# Fitting a helical minibinder to SCaMC-2

The site on SCaMC-2, a calcium-binding mitochondrial carrier protein, here from scallops (Pectinidae), mixes oily side chains with acidic and basic ones. A binder must cover the former without stranding the latter away from water or a partner. Every structure and outcome here is computed, not measured.

Target: MGDLMSKKSSGWEGDDRYLQTEFSVMAKDHGGVLSTGQLTKLLMALGFGGDEALTEMLLKGMHKEREDTITLDEYVEALKSHEDVMVKTSKLRVIFGNFDDANEGRVSKSKIKTRLRVMDFEVDDNMLKAIEETDADKDGYVTYEEFLTKHLKNKGFIPK

Starting binder: MTEEEIKRLKIKNLFTFLYLIIPPGKDNKKLRKKILKKFKKQAKKYGISKKEYKEIVKDILKQ

In silico complex, binder last:
């Protein structure tokens, strides 16, 4: 069971890094832990409409109540132990991983722009501005942290 | 996955990436609408069915 379900390939390793980033972005201003409400918001953002049921599933597996907090290790282990929740919350990881050929947790802005050109998208100044504003470090890359942070801010799930 | 399936996945992922990084609000409503229109055109070009296109857009608009 563990061998087939663990999938220790490069993609699985990328998921662990992404999982760590997801927790960290959400827990940053809360002492390095998540409330159950914050966990729910995170899962909703990752899966495009996840709900309280996913959170309840994870809490049950962690033997936790709704008033408890969740640590980084607990989050990572819970996601890895619940394949159904992992799959349902994988949308952002898959989107970002599709660009992240080197599995480094970052995407070249030039690759994004090249794919726009290949797809015959008429590139708009506001589109370019949005891409540039996501690159907080101005190093030519968008990290998964930057992408997720932008998305969570856009949803109002973390402070602007 | 076939080469065609990979191309369709890449288009879906690029569209979703662009849509999610654009801030919500009145100032960006026209830009988001334009991106959706462009995605519809490219979805047809690359063989994404109308049913699948509608589901993708529905999922994204829930964000």
């Amino acid at each position: 069971m563990g061998d087939l379900m663990s999938k220790k390939s490069s993609g699985w390793e990328g998921d662990d890094r992404y999982l760590q980033t997801e927790f960290s972005v959400m827990a940053k201003d809360h002492g390095g832990v998540l409330s159950t409400g914050q966990l729910t918001k995170l899962l909703m953002a990752l899966g495009f409409g996840g709900d309280e049921a996913l959170t309840e599933m994870l809490l049950k597996g962690m033997h936790k109540e709704r008033e408890d907090t969740i640590t980084l290790d607990e989050y990572v282990e819970a996601l890895k132990s619940h394949e159904d929740v992992m799959v349902k919350t994988s949308k952002l990881r898959v989107i970002f991983g599709n660009f992240d050929d080197a599995n480094e947790g970052r995407v070249s802005k030039s690759k994004i722009k090249t794919r726009l050109r290949v797809m015959d998208f008429e590139v708009d100044d506001n589109m370019l501005k949005a891409i540039e504003e996501t690159d907080a470090d101005k190093d030519g890359y968008v990290t998964y942290e930057e992408f997720l942070t932008k998305h969570l801010k856009n949803k109002g799930f973390i402070p602007k | 996955m076939t080469e065609e399936e990979i191309k369709r996945l890449k288009i879906k992922n690029l569209f979703t990436f662009l849509y999610l990084i654009i801030p919500p609000g009145k100032d960006n409503k026209k830009l988001r609408k334009k991106i959706l229109k462009k995605f519809k055109k490219q979805a047809k070009k690359y063989g994404i069915s109308k049913k699948e296109y509608k589901e993708i857009v529905k999922d994204i608009l829930k964000q």

Mutations always refer to the three-helix binder, and residues numbered above 63 belong to the target. Each candidate is built from, and ranked against, the best design so far.

## The hydrophobic centre

Problem: How does L14R/K38D, in helices 1 and 2, fare?

Solution: It ranks lower, with no reliable predicted pose. Binder Leu14 normally nestles among target Phe99, Arg115, Leu116 and Met119, probably a poor home for a positive charge. The mutation of Lys38, which touches Phe121 and hydrogen-bonds to Glu122's backbone, may also contribute.

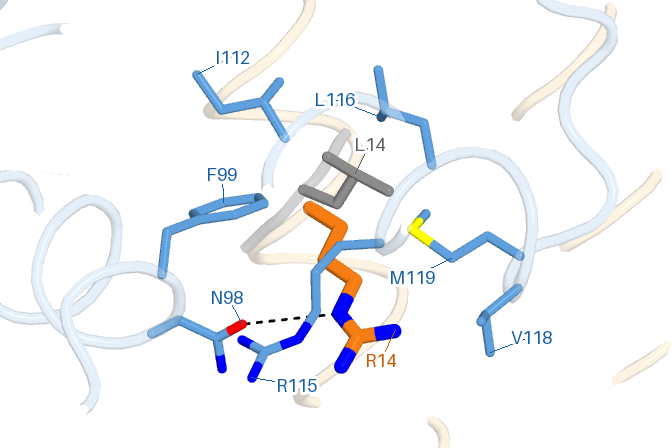
L14R near target Phe99, Arg115 and Met119, with the old side chain gray, the new orange and target residues blue. Only one of the repeated predictions is pictured each time, with dashes for its possible hydrogen bonds; the description keeps to bonds found in a majority of the models.

Problem: What follows from L20V/I21V in helix 1?

Solution: The candidate ranks lower and cannot be placed confidently. Binder Leu20 contacts target Phe48, Phe147 and His151, while Ile21 contacts Ala130, Ile131 and Phe147. Shorter valines may underfill these spaces.

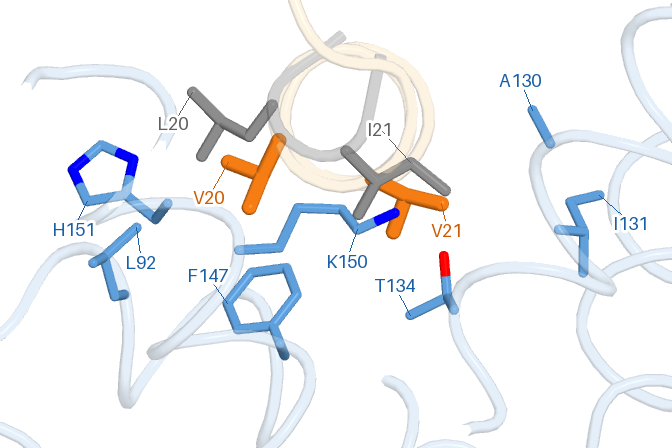
L20V/I21V near target Ile131, Phe147 and His151.

Problem: And L20Q/L31F?

Solution: This too ranks lower, without a trustworthy pose. Glutamine brings a polar amide to Leu20's aromatic surroundings, while phenylalanine may crowd Leu31's place against target Asn126 and Met127.

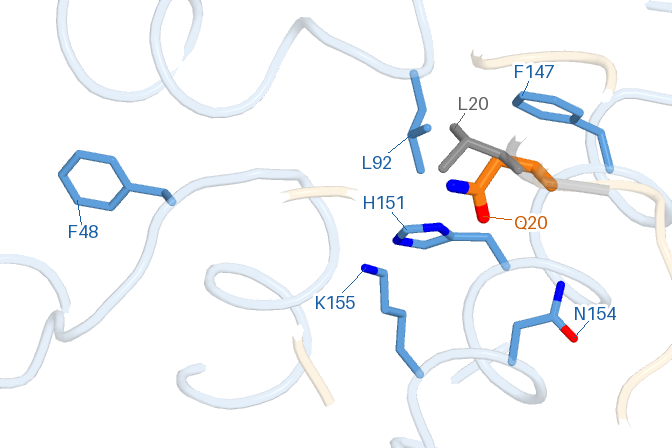
L20Q near target Phe48, Phe147 and His151.

## Around Met119 and Lys91

Problem: What does K10I/D59E, in helices 1 and 3, do?

Solution: It ranks higher and is carried forward. Binder Lys10 has no lasting contact, whereas Ile10 reaches target Leu4 and Met119. Glu59 keeps the salt bridge to Lys91 but leaves Phe48. Binder Lys7 also gains Met119, and Ile11 gains Phe121. Added nonpolar packing may help, though neither mutation is isolated.

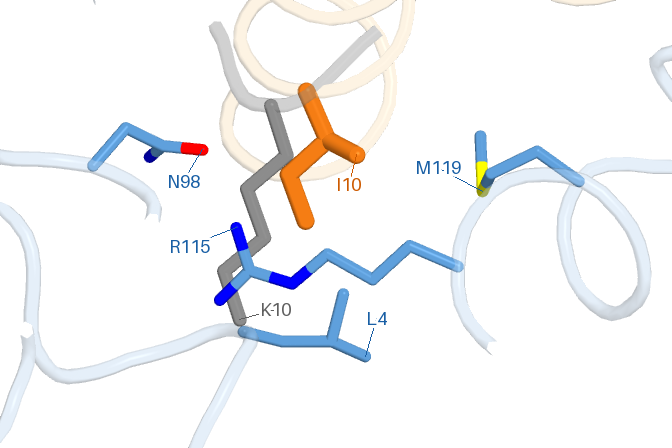
K10I near target Leu4 and Met119.

Problem: Where does L31I/E59M rank?

Solution: Far lower. Met59 touches target Met1, Phe48 and Lys91 but cannot form a salt bridge, and Ile31 keeps Asn126 while losing Met127. The binder shifts, undoing contacts to Met119 and Phe121. New packing apparently fails to repay these losses.

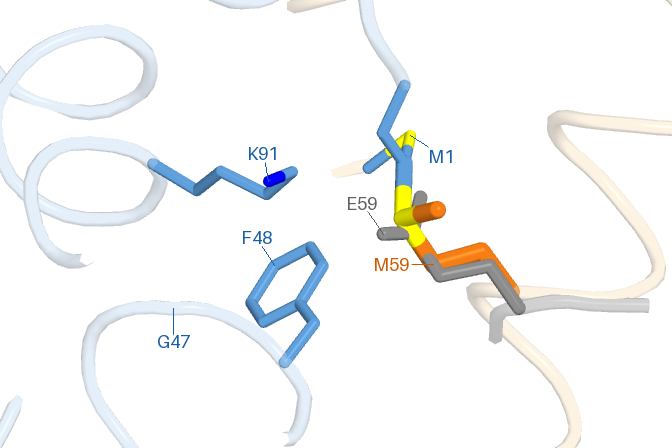
E59M near target Phe48 and Lys91.

Problem: How does L20K/F39L compare?

Solution: It ranks far lower, and its placement is uncertain. Binder Phe39 only grazes target Phe121, so the likelier cause is a charge in Leu20's aromatic pocket.

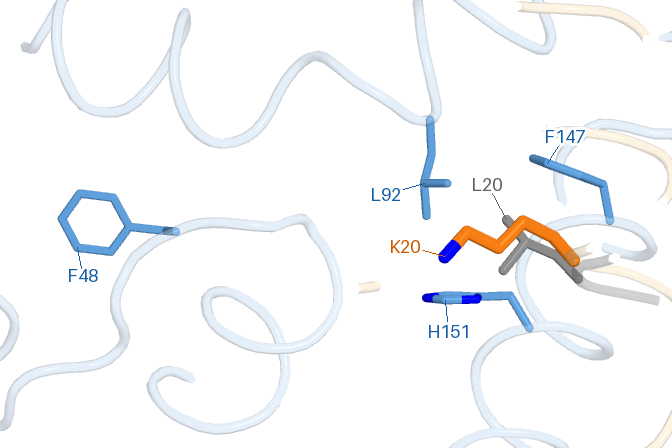
L20K near target Phe48, Phe147 and His151.

Problem: What about I10Y/I11A?

Solution: The pair ranks lower. Tyr10 trades target Leu4 for a hydrogen bond to Arg115, but Ala11 loses Phe121 and scarcely reaches Met119. Helix 2 contacts with Met127 also disappear. Lost hydrophobic cover may outweigh the new bond.

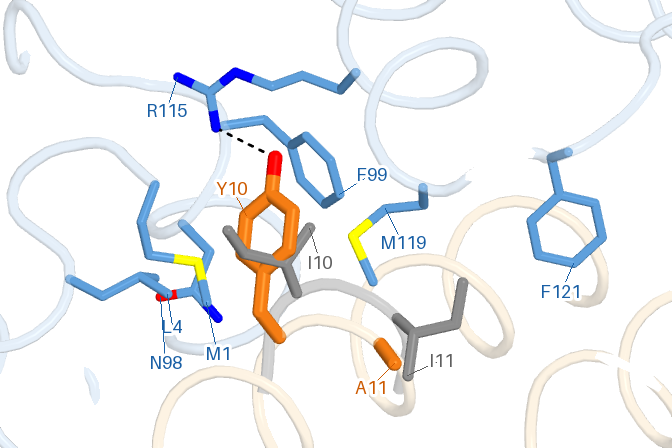
I10Y/I11A near target Arg115, Met119 and Phe121.

Problem: How does P23G/Q42F, in a loop and helix 2, fare?

Solution: It ranks lower. Phe42 reaches target Met119 but gives up glutamine's contact with Phe121 and hydrogen bond to Asp120's backbone. Other contacts reshuffle. Gly23, like proline, just brushes Asn154, though it may loosen the loop.

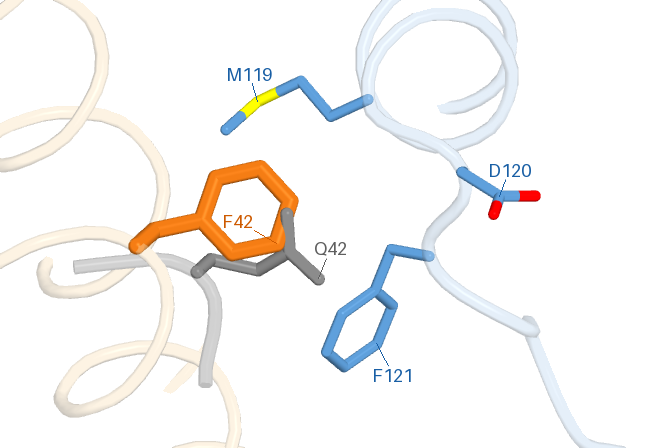
Q42F near target Met119, Asp120 and Phe121.

## The Ile95 patch and the centre

Problem: What comes of N13I/P23S?

Solution: The ranking is essentially unchanged, so neither mutation is kept. Binder Asn13 touches target Ile95; Ile13 adds Asn98 and Phe99, and Ser23 hydrogen-bonds to Asn154. These gains do not explain the tie.

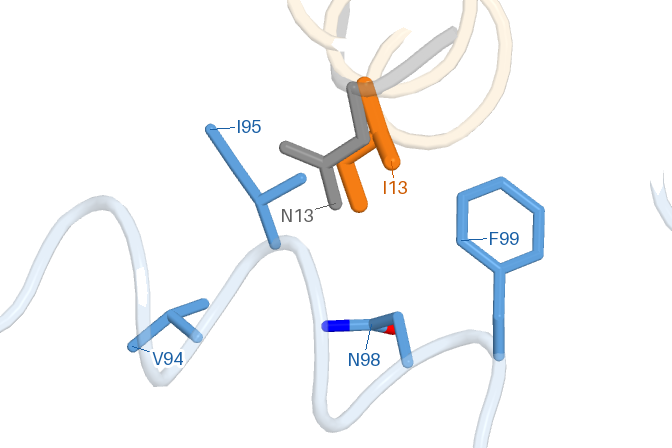
N13I near target Ile95, Asn98 and Phe99.

Problem: And N13Q/L18I?

Solution: This candidate ranks lower. Gln13 also reaches Phe99 and hydrogen-bonds to Asn98, but Ile18 exchanges leucine's contacts with target Phe121, Met127 and Ile131 for Leu116 alone. Isoleucine's branch near the backbone may fit less well here.

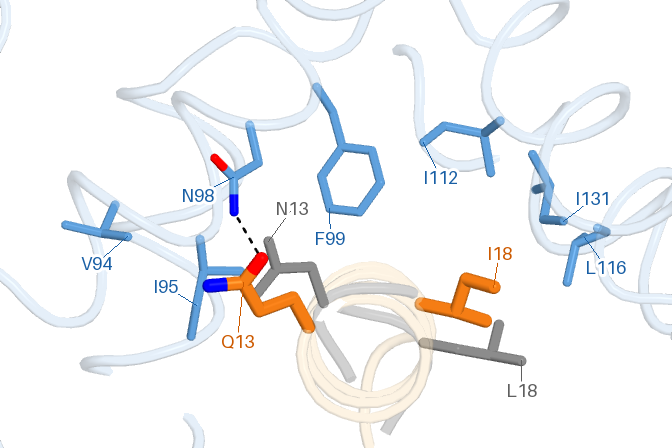
N13Q/L18I near target Asn98, Leu116 and Ile131.

Problem: What is the effect of N13Y/K34R?

Solution: The design ranks lower. Tyr13 spreads across target Val94, Ile95, Asn98 and Phe99. Arg34 preserves lysine's salt bridge to Asp124 but loses Met127, a possible cost.

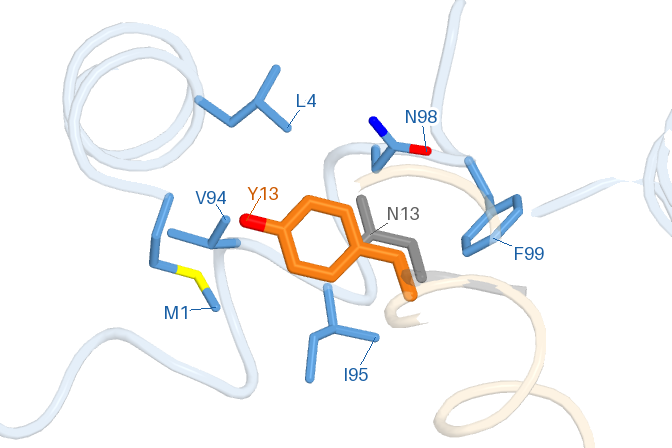
N13Y near target Val94, Ile95 and Phe99.

Problem: How does L20Q/K62Y perform?

Solution: It ranks far lower, with no dependable pose. Binder Lys62, in helix 3, hardly meets target Lys155. Two setbacks for L20Q with different partners suggest that its aromatic pocket disfavors a polar amide.

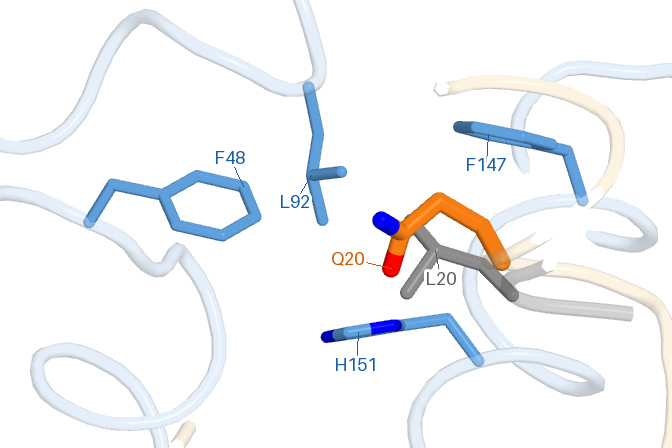
L20Q beside target Phe48, Leu92 and Phe147.

Problem: What about I21Y/Q42E?

Solution: This pair ranks far lower and yields no convincing pose. Tyrosine may overfill Ile21's space among target Ala130, Ile131, Phe147 and Lys150. Glutamate lacks the amide with which Gln42 probably donates its hydrogen bond to Asp120's backbone.

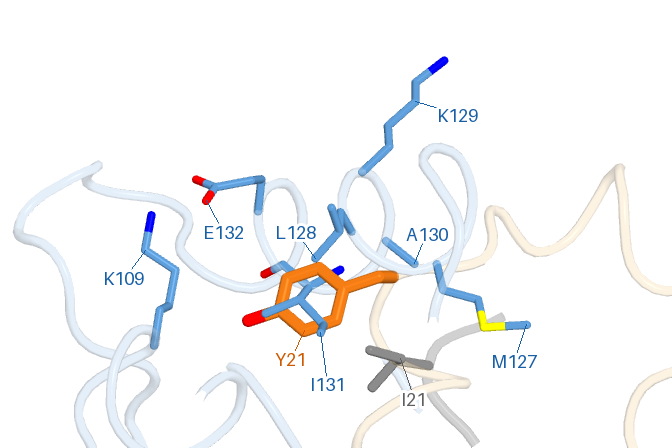
I21Y laid onto the earlier design's pose, near target Met127, Ala130 and Ile131.

## Helix 1 and its flanks

Problem: Where does I10R/I35V, in helices 1 and 2, rank?

Solution: Higher, and it becomes the best design so far. Arg10 leaves target Leu4 and Met119 to lie against Arg115, despite their like charges. Val35 touches Phe121 instead of Met127. Binder Ile21 gains Met127 and Lys38 hydrogen-bonds to Asp120's backbone, while other Met119 and Met127 contacts vanish. The contacts offer no clear explanation.

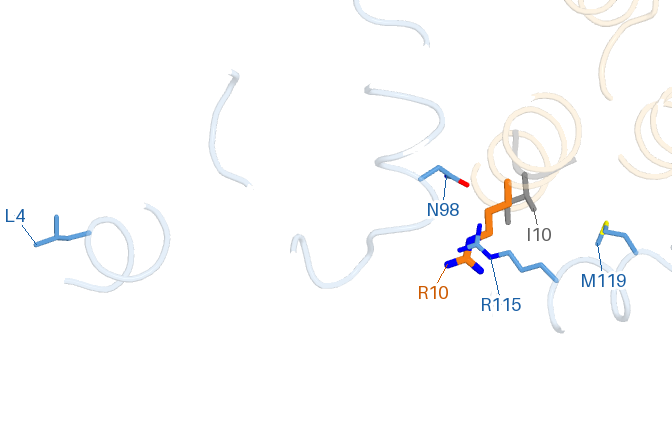
I10R near target Arg115 and Met119.

Problem: What does K7F/K12R in helix 1 do?

Solution: It ranks higher, and both mutations are kept. Phe7 rests on target Met119, where Lys7 now makes no steady contact, and binder Leu14 regains Met119. Neither side chain at 12 holds a contact. Aromatic packing on methionine is the plausible, though unisolated, cause.

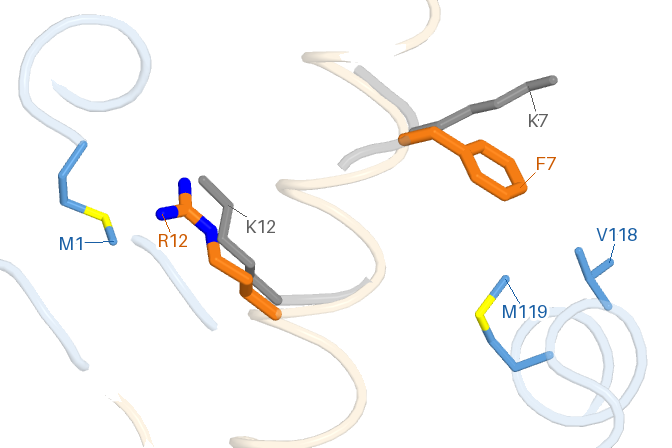
K7F/K12R with target Val118 and Met119.

Problem: How does N13Y/L61E compare?

Solution: It ranks about level and is set aside. Tyr13 adds target Met5 and Val94, but binder Arg10 leaves Arg115 and Arg12 approaches the like-charged Lys91. Position 61, in helix 3, has no lasting contact either way. Again, extra contacts at 13 bring no net gain.

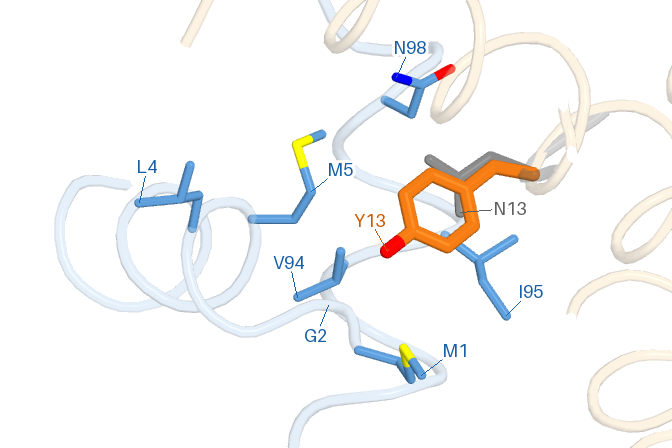
N13Y near target Met5, Val94 and Ile95.

Problem: What follows from T16E/E59Q, in helices 1 and 3?

Solution: The candidate ranks far lower. Glu16 takes over the salt bridge to target Lys91 and keeps Ile95, but loses threonine's contact with Phe48. Gln59 holds no steady contact, and packing around Met119, Phe121 and Met127 rearranges. The bridge's location may matter, or a carboxylate may sit badly beside Ile95.

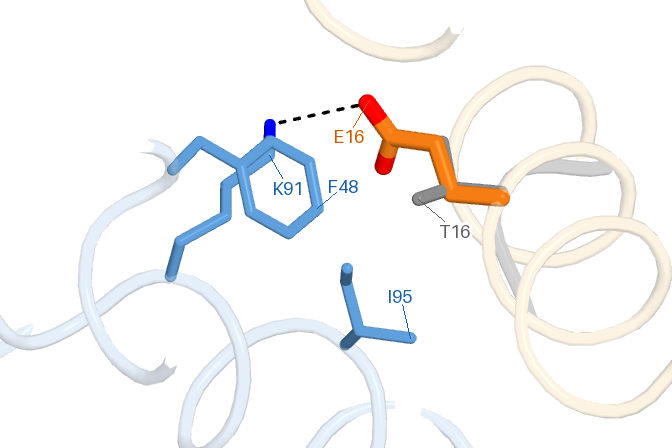
T16E near target Phe48, Lys91 and Ile95.

## What the target wants

The best design carries K7F/K10R/K12R/I35V/D59E. It ranks far higher than the start and has a confidently predicted interface.

Final binder: MTEEEIFRLRIRNLFTFLYLIIPPGKDNKKLRKKVLKKFKKQAKKYGISKKEYKEIVKEILKQ

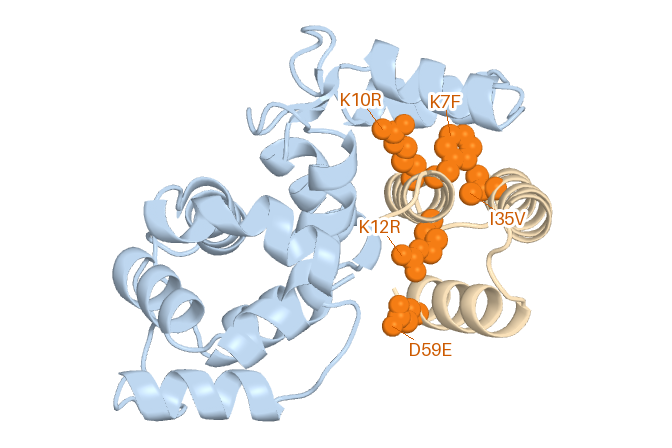
The final complex, with the target pale blue, the binder pale orange and changed side chains as orange spheres.

The predictions favor a hydrophobic face on helix 1: binder Leu14, Phe17, Leu18, Leu20 and Ile21 covering target Phe99, Leu116, Met127, Ile131, Phe147 and Phe48. Binder Phe7, Ile11 and Phe15 extend it over Met119, while Val35 meets Phe121 and Leu31 meets Met127. Phe17 and Phe15 are never varied, so their case rests on contacts alone.

Around this face, the predictions favor an acid at binder position 59 for target Lys91, Lys34 for Asp124, and Lys38 and Gln42 as hydrogen-bond donors to the backbone near Asp120. Extra bulk at 13 shows no benefit.

Because every mutation comes paired, the cautions are inferences. The predictions disfavor charge at 14, polar or charged side chains at 20, shrinking 11, reshaping 18, 20 or 21, and removing the acid at 59.